Researcher: The target is a Bacillus protein kinase: MSKAKLIYIESALLSYSRIVDEKYSVNILLSVLNEKLVAQKCNVKQALTCSTRLLVNRGVYWEEEYFDLYSLDDSYDIAQEGIHFNKEDVITAYIDTLGAFRVHFNEFEDLYLQVMKQKWQGWKAGKGIIES

The starting minibinder is: SRLRDLIDIPELFEIAFTGNPRDHRRALRGIAEILESSPDLSERVRRVVAEIAAEFREEIEEEARQ

The predicted pose of the binder on its target:
Amino acid sequence: MSKAKLIYIESALLSYSRIVDEKYSVNILLSVLNEKLVAQKCNVKQALTCSTRLLVNRGVYWEEEYFDLYSLDDSYDIAQEGIHFNKEDVITAYIDTLGAFRVHFNEFEDLYLQVMKQKWQGWKAGKGIIES
Amino acid sequence: SRLRDLIDIPELFEIAFTGNPRDHRRALRGIAEILESSPDLSERVRRVVAEIAAEFREEIEEEARQ
Repeated sequence: MSKAKLIYIESALLSYSRIVDEKYSVNILLSVLNEKLVAQKCNVKQALTCSTRLLVNRGVYWEEEYFDLYSLDDSYDIAQEGIHFNKEDVITAYIDTLGAFRVHFNEFEDLYLQVMKQKWQGWKAGKGIIES
Repeated sequence: SRLRDLIDIPELFEIAFTGNPRDHRRALRGIAEILESSPDLSERVRRVVAEIAAEFREEIEEEARQ
């Protein structure tokens, strides 16, 4: 359920605004994911899956500020096999790395309202309702 | 919670904007319930959401009267 809700917010932001910077919206969505993880609304594996999918879908996984977060998906899988990594260390690293994005939640309301207003204007335009 | 309410509102507007008349009524009821029951939304979010919902309601009611 929380994974589906995260994907929905990302999709809504992508589909409604050409003025939303794709990197900027990634940071906000990662901050929302962090809030869910901290509130125990998802576990680390669910959060890691969602963040990895977000970074791949937005094509930003290779960029310096996101690659460490992205690469922890492989580290988590390797740690589950118990060969070369301590699972608790990977979990801690993920929580800390995702936690760095918490500061972007402050901008969520502005982006949220911008997207909603643009969706509303798009509906009105599709109906032929024009306001000046 | 604030996060849940913020997620639910755009889902309800999507249902309203792409749905049939039953979807319009269901979505508007859901939005009204969130605005009435959620202490976590800021006044700015409440005002914008309420304005869009009211304008949308006016448009669909005008269509229904034709």

Modeller: Every structure and binding effect here is computed rather than measured.

Researcher: Binder Leu6 touches target Phe108 and Tyr112, and binder Ile52 touches target Met116 and Trp120. Would I regret ordering Leu6→Arg with Ile52→Arg?

Modeller: Probably; predicted binding is far worse, so the starting design remains the current lead. No reliable complex emerges, likely because both replacements push charge against hydrophobic surfaces.

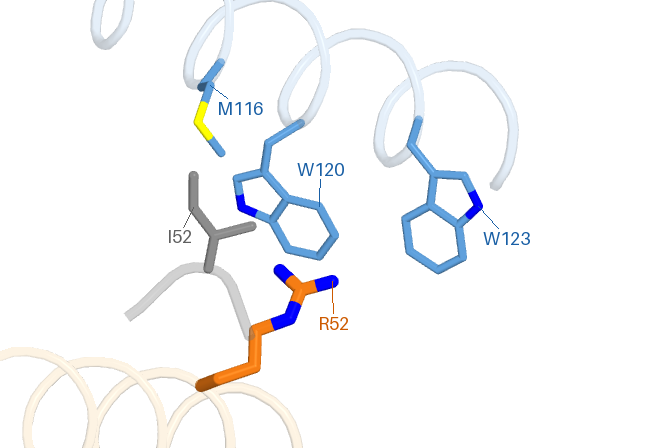
Ile52→Arg overlaid on the earlier pose near target Met116 and Trp120, with the old side chain gray, the new orange and target residues blue. Each close-up shows one of several predicted models, with close polar atoms joined by dashes; the discussion ignores those that don't recur across predictions.

Researcher: Binder Asp5 has no steady contact, while Val48 rests on target Leu113 and Lys117. Do Asp5→Glu and Val48→Leu make the association less stable?

Modeller: Yes, it is modelled as less stable. The binder's placement is uncertain, but leucine may be too large there.

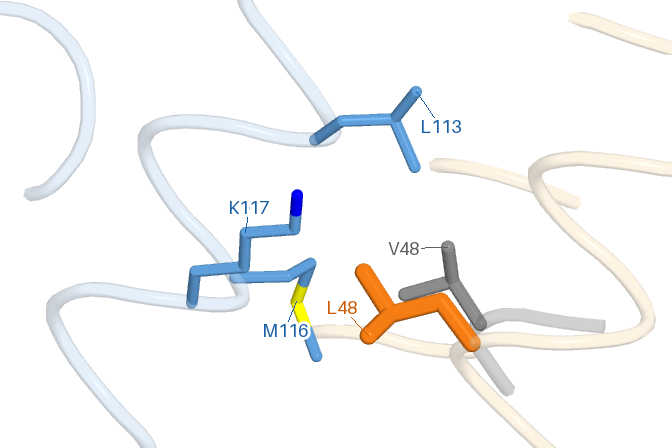
Val48→Leu beside target Leu113, Met116 and Lys117.

Researcher: In binder helix 3, Arg44 forms salt bridges with target Glu109 and Asp110 and touches Leu113; binder Glu55 hydrogen-bonds to target Trp120. Do Arg44→Asn and Glu55→Met weaken the interaction?

Modeller: Yes, greatly, in the prediction. No dependable pose appears; losing arginine's charge pairing or glutamate's hydrogen bond could be responsible.

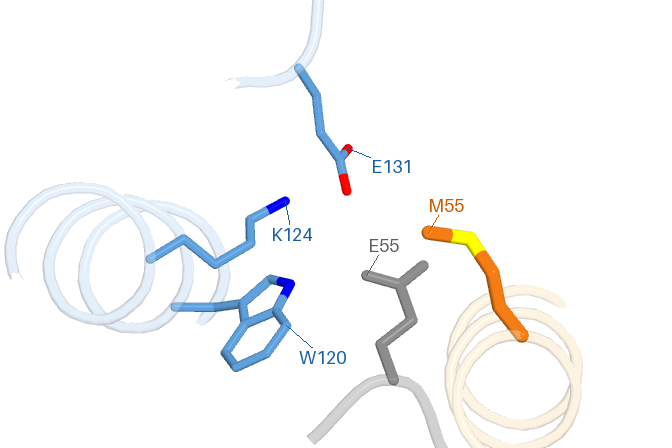
Glu55→Met overlaid on the earlier pose near target Trp120 and Lys124.

Researcher: Further along, Phe56 touches target Trp120 and Trp123, and binder Glu59 touches target Trp123 and Ile129. Would I regret Phe56→Leu with Glu59→Met?

Modeller: Not really; expected binding is about unchanged, and neither is kept. Both retain their partners, and Met59 adds target Trp120. A salt bridge forms from binder Glu55 to target Lys124 while one from binder Glu63 to target Lys127 disappears, perhaps an even trade.

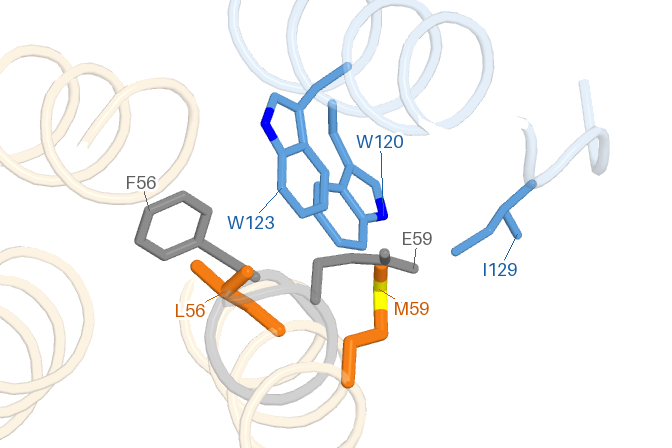
Phe56→Leu and Glu59→Met beside target Trp120, Trp123 and Ile129.

Researcher: Binder Glu11 only grazes target Tyr8. Does Glu11→Ile, with Glu59→Pro beside target Trp123, destabilize the association?

Modeller: Yes, computed stability falls. The arrangement is unresolved, though proline, lacking a backbone NH, may disrupt helix 3.

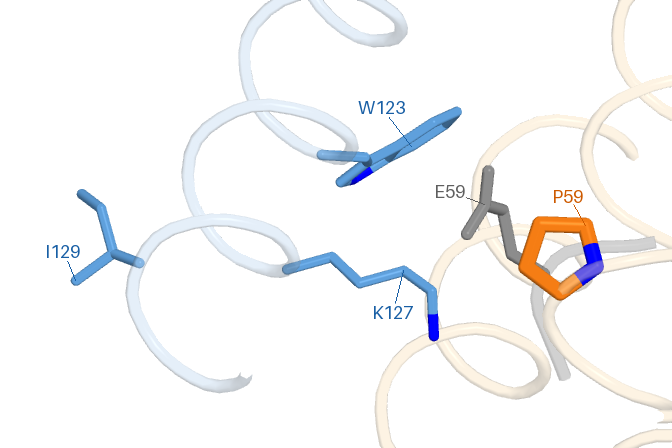
Glu59→Pro beside target Trp123, Lys127 and Ile129.

Researcher: Binder Val45, like Arg44, contacts target Glu109 and Leu113. Do Arg44→Asn and Val45→Met weaken the interaction?

Modeller: Yes, it is predicted to be much weaker, with no trustworthy pose. Asparagine cannot form arginine's salt bridges, and methionine may add crowding.

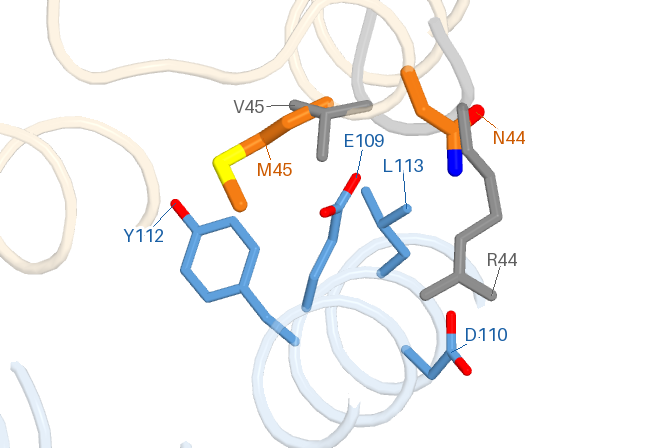
Arg44→Asn and Val45→Met beside target Glu109, Asp110 and Leu113.

Researcher: Ser42, in a binder loop, hydrogen-bonds to the same target Glu109. Would I regret Ser42→Asp with Arg44→Ile?

Modeller: Probably; modelled binding drops sharply. The contacts are uncertain, but adding negative charge and removing positive charge likely suits this acidic patch poorly.

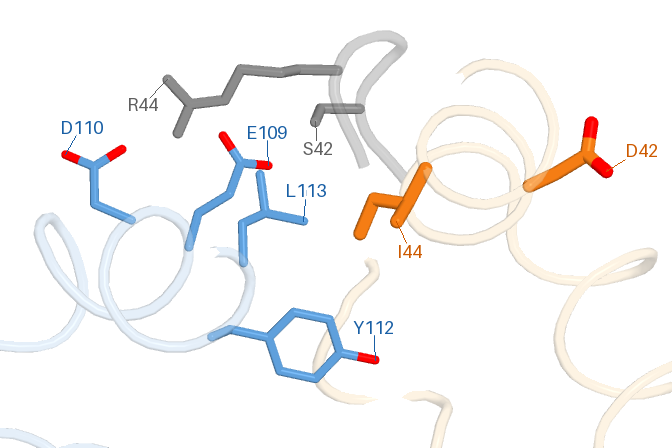
Ser42→Asp and Arg44→Ile overlaid on the earlier pose near target Glu109 and Asp110.

Researcher: In binder helix 1, Leu3 lies against target Val32, Lys36 and Phe105. Does Leu3→Lys, with Glu55→Arg at target Trp120, make the association less stable?

Modeller: Yes, far less stable by prediction, with no clear docking. The new positive charges might be repelled by target Lys36 and Lys124.

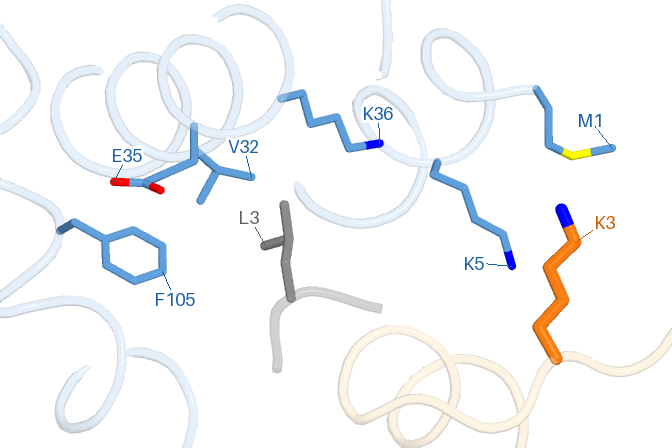
Leu3→Lys overlaid on the earlier pose near target Val32, Lys36 and Phe105.

Researcher: Binder Arg2 leans on target Phe105. Does Arg2→Val, with Val48→Met at target Leu113 and Lys117, weaken the interaction?

Modeller: Yes, the computed interaction weakens. Val2 has no lasting contact, and Met48 keeps only target Leu113. Valine may lack reach at position 2, while its compactness suits 48.

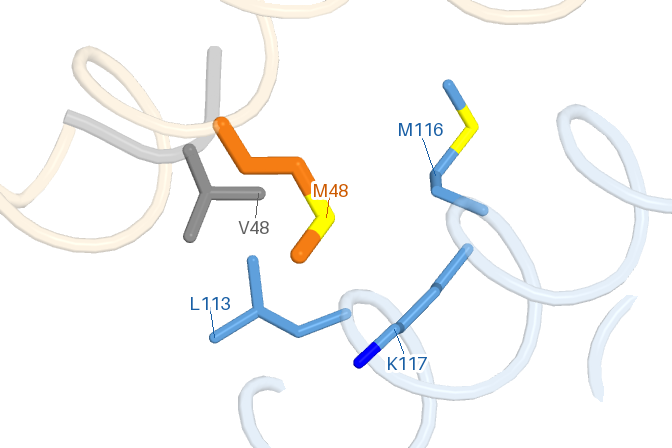
Val48→Met beside target Leu113, Met116 and Lys117.

Researcher: Would I regret Leu6→Val, at target Phe108 and Tyr112, together with Ser42→His, at target Glu109?

Modeller: Probably; expected binding is much worse. No convincing complex forms. Valine may underfill the aromatic patch, and histidine may not reproduce serine's hydrogen bond.

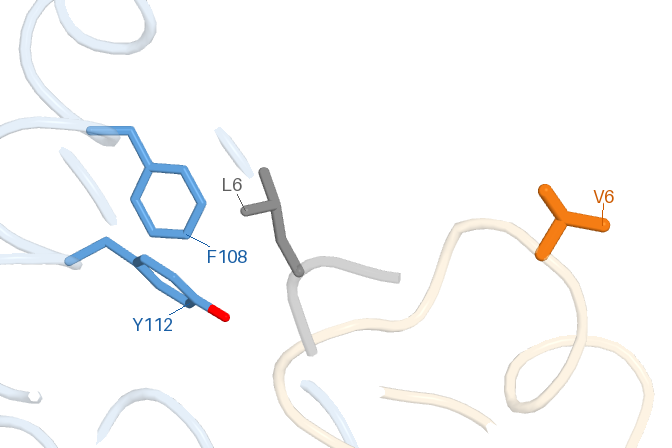
Leu6→Val overlaid on the earlier pose near target Phe108 and Tyr112.

Researcher: Besides that packing, binder Leu6 has a backbone hydrogen bond with target Tyr112. Does Leu6→Tyr, with Glu59→Ile at target Trp123 and Ile129, destabilize the association?

Modeller: No, it is predicted to become more stable, making this the current lead. Tyr6 keeps leucine's contacts and hydrogen-bonds to target Glu109, while Ile59 adds target Trp120. Binder Glu55 trades its hydrogen bond for a salt bridge to target Lys124. Tyrosine seems suited to an aromatic patch with an acidic edge, although this step isolates neither replacement.

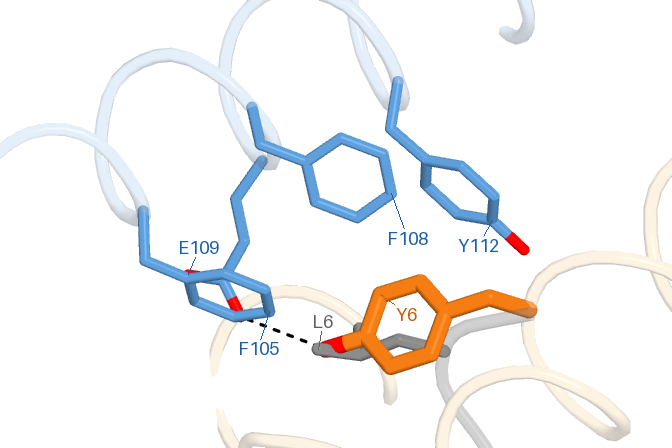
Leu6→Tyr beside target Phe105, Phe108, Glu109 and Tyr112.

Researcher: Binder Pro10 sits on target Tyr112, and His24, in binder helix 2, has no regular partner. Do Pro10→Ala and His24→Gln weaken the interaction?

Modeller: No, the modelled interaction is essentially unaffected, and the current lead stands. Ala10 touches target Tyr16 instead, and Gln24 brushes target Trp123. One small contact may simply replace another.

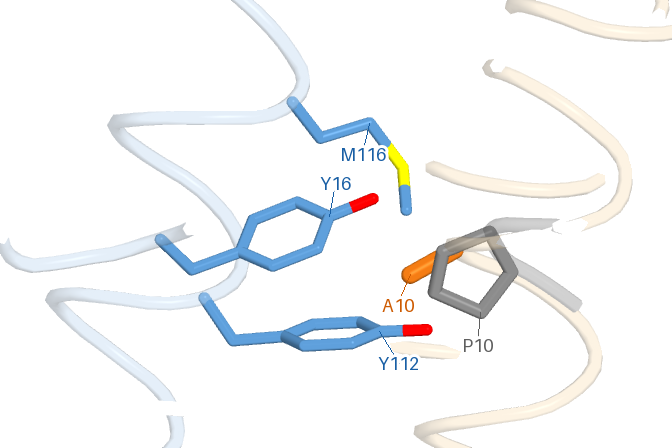
Pro10→Ala beside target Tyr16, Tyr112 and Met116.

Researcher: Binder Phe17 nestles against target Lys119, Trp120 and Trp123, and binder Val49 against target Met116. Would I regret Phe17→Arg with Val49→Leu?

Modeller: Probably; predicted binding falls steeply. No pose is reliable, but arginine likely sacrifices ring packing and brings like charge near target Lys119.

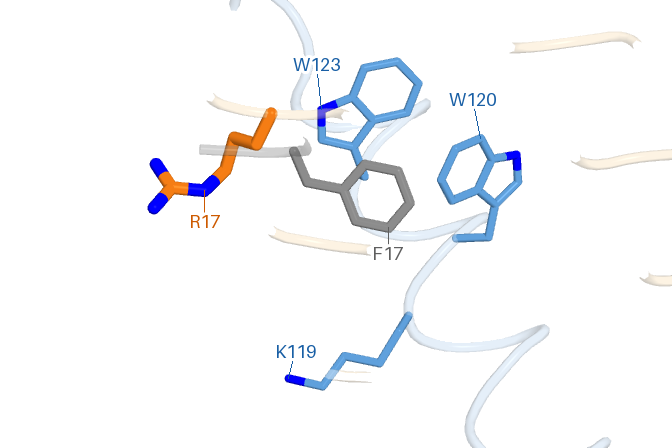
Phe17→Arg beside target Lys119, Trp120 and Trp123.

Researcher: Binder Ser1 touches target Lys41. Does Ser1→Gly, with Ser42→Val at target Glu109, make the association less stable?

Modeller: Yes, computed stability is far lower. The geometry is unsettled, but valine's side chain cannot hydrogen-bond, a plausible cause.

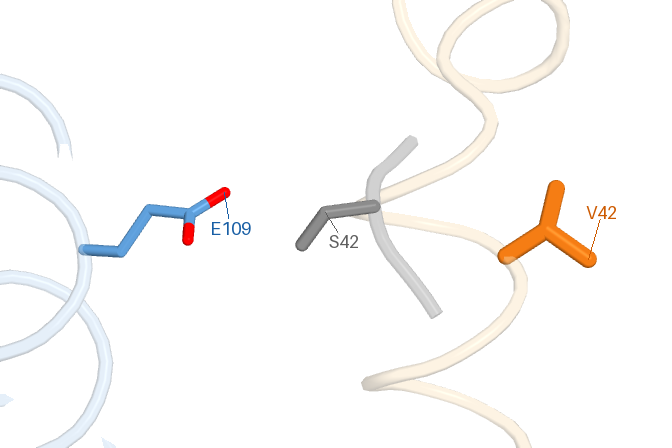
Ser42→Val overlaid on the earlier pose near target Glu109.

Researcher: Does Pro10→Phe, at target Tyr112, weaken the interaction when paired with Ser42→Asn, at target Glu109?

Modeller: No, it is predicted to tighten greatly, and both join the current lead. Phe10 contacts target Ile19, Tyr112, Val115, Met116 and Lys119, apparently filling space that proline leaves empty. Asn42 keeps the hydrogen bond to target Glu109 and adds packing, though binder Arg44 loses its bridge there. Binder Leu3 gains target Leu14, Phe105 and Phe108. Either replacement, or both, could drive the gain.

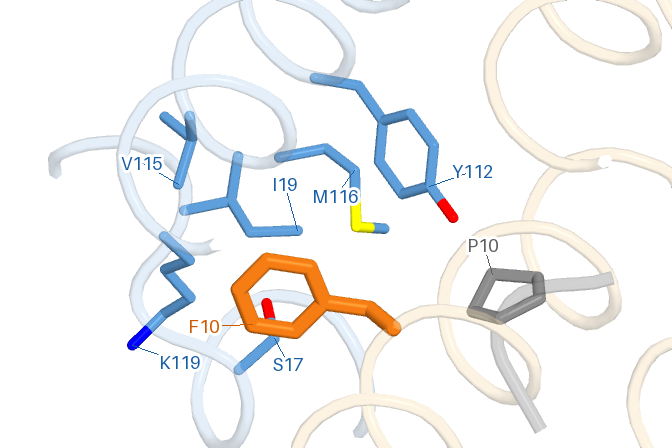
Pro10→Phe beside target Ile19, Tyr112, Val115, Met116 and Lys119.

Researcher: Binder Tyr6 now contacts target Phe105, Phe108, Glu109 and Tyr112, and binder Glu14 forms a salt bridge with target Lys119. Would I regret Tyr6→Val with Glu14→Ile?

Modeller: Probably; modelled binding worsens. Val6 reaches only target Tyr112, and Ile14 touches target Lys119 without pairing charges. Both losses may matter.

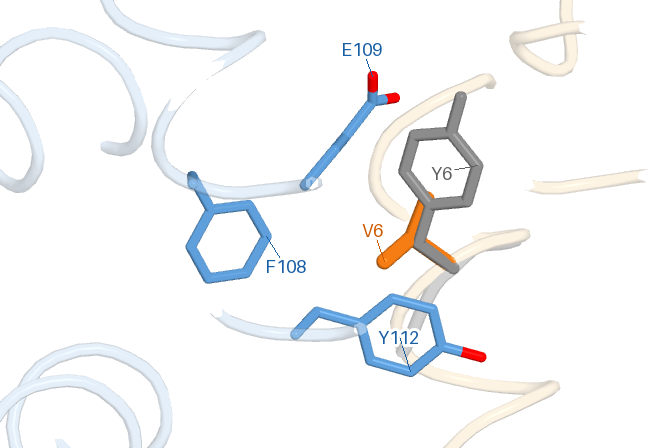
Tyr6→Val near target Phe108, Glu109 and Tyr112, with the old binder overlaid on the new pose.

Researcher: Binder Phe17 still meets target Lys119, Trp120 and Trp123, and binder Glu55 pairs with target Lys124. Do Phe17→Tyr and Glu55→Gln destabilize the association?

Modeller: Yes, expected stability declines. Tyr17 keeps the same partners, so contacts reveal no cost there. Gln55 stays on target Trp120 but loses the salt bridge, which may explain the decline.

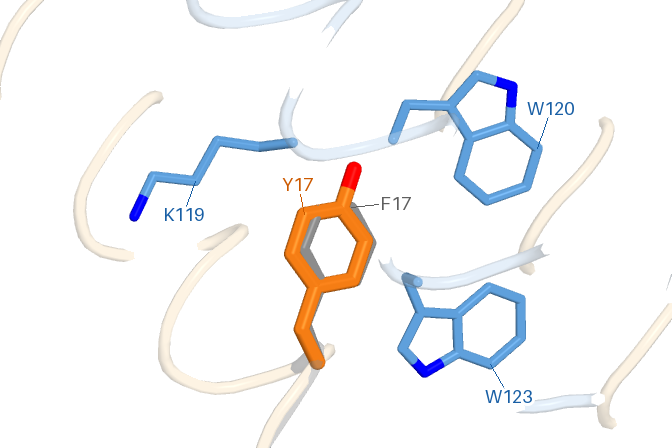
Phe17→Tyr beside target Lys119, Trp120 and Trp123.

Researcher: Binder Phe10 occupies the site around target Ile19 and Val115, while binder Glu58 lacks a steady partner. Do Phe10→Tyr and Glu58→Ala weaken the interaction?

Modeller: Yes, the predicted interaction weakens. Tyr10 retains target Met116 and Lys119 and makes a backbone hydrogen bond with Tyr112, but loses Ile19 and Val115. Binder Leu3 and Arg4 also shed contacts. A hydroxyl may fit this greasy site poorly.

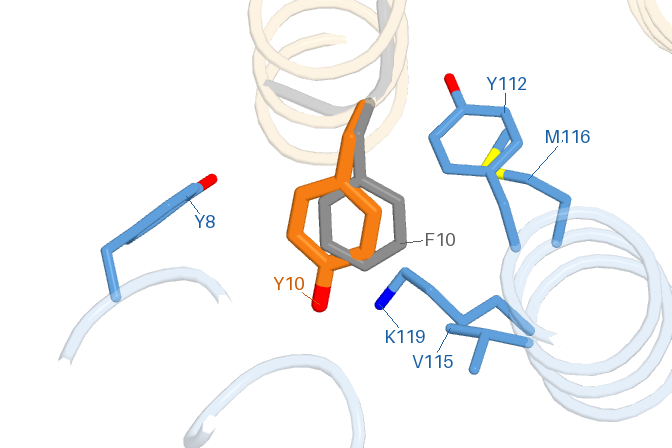
Phe10→Tyr near target Tyr112, Val115, Met116 and Lys119, with the old binder overlaid on the new pose.

Researcher: Binder Arg4 rests on target Leu13, and binder Glu63 pairs with target Lys127. Would I regret Arg4→Glu with Glu63→Thr?

Modeller: Probably; computed binding is far worse. Glu4 gains a salt bridge to target Lys36, but Thr63 holds nothing steadily. Binder Arg2 loses its bridge to target Glu35, and binder Leu3 leaves target Glu10 and Leu14, suggesting that helix 1 shifts unfavorably.

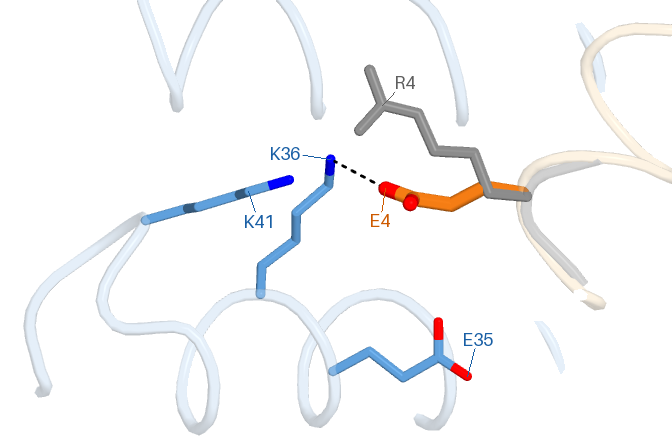
Arg4→Glu near target Glu35, Lys36 and Lys41, with the old binder overlaid on the new pose.

Researcher: Which design comes out best?

Modeller: The one carrying Leu6→Tyr, Pro10→Phe, Ser42→Asn and Glu59→Ile, with a confidently modelled interface and far better predicted binding than the start: SRLRDYIDIFELFEIAFTGNPRDHRRALRGIAEILESSPDLNERVRRVVAEIAAEFREIIEEEARQ

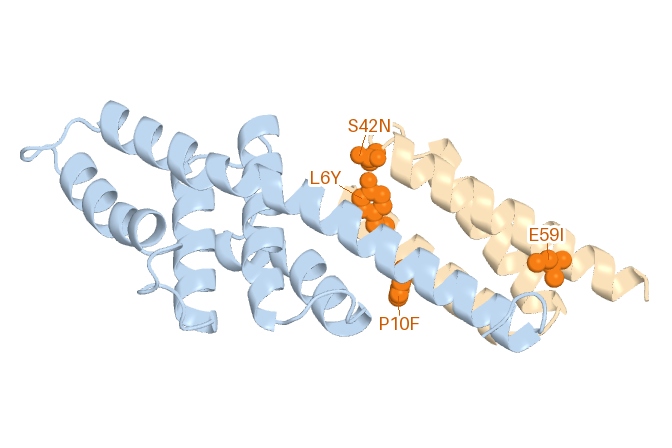
The final complex, with the target pale blue, the binder pale orange and side chains differing from the start as orange spheres.

Researcher: What does this target want from a binder?

Modeller: The predictions favor hydrophobic packing from helices 1 and 3, edged by complementary charges, although paired replacements leave individual contributions uncertain. On binder helix 1, that means leucine at 3, tyrosine at 6 against target Phe108, Glu109 and Tyr112, and phenylalanine at both 10, by target Ile19 and Val115, and 17, by target Trp120 and Trp123. Helix 3 appears to suit compact valines at 45 and 48, with nonpolar side chains at 52, 56 and 59 covering those tryptophans, though 56 and 59 tolerate some variety.

At the edges, they favor a small, neutral hydrogen-bonding residue at binder 42 and arginine at 44, facing target Glu109 and Asp110, plus glutamates at 14, 55 and 63 for target Lys119, Lys124 and Lys127. They argue against positive charge at binder 3, 6, 17 or 52, valine at 6, tyrosine in place of Phe10, extra bulk at 48, proline at 59 and charge reversal at 4 or 55.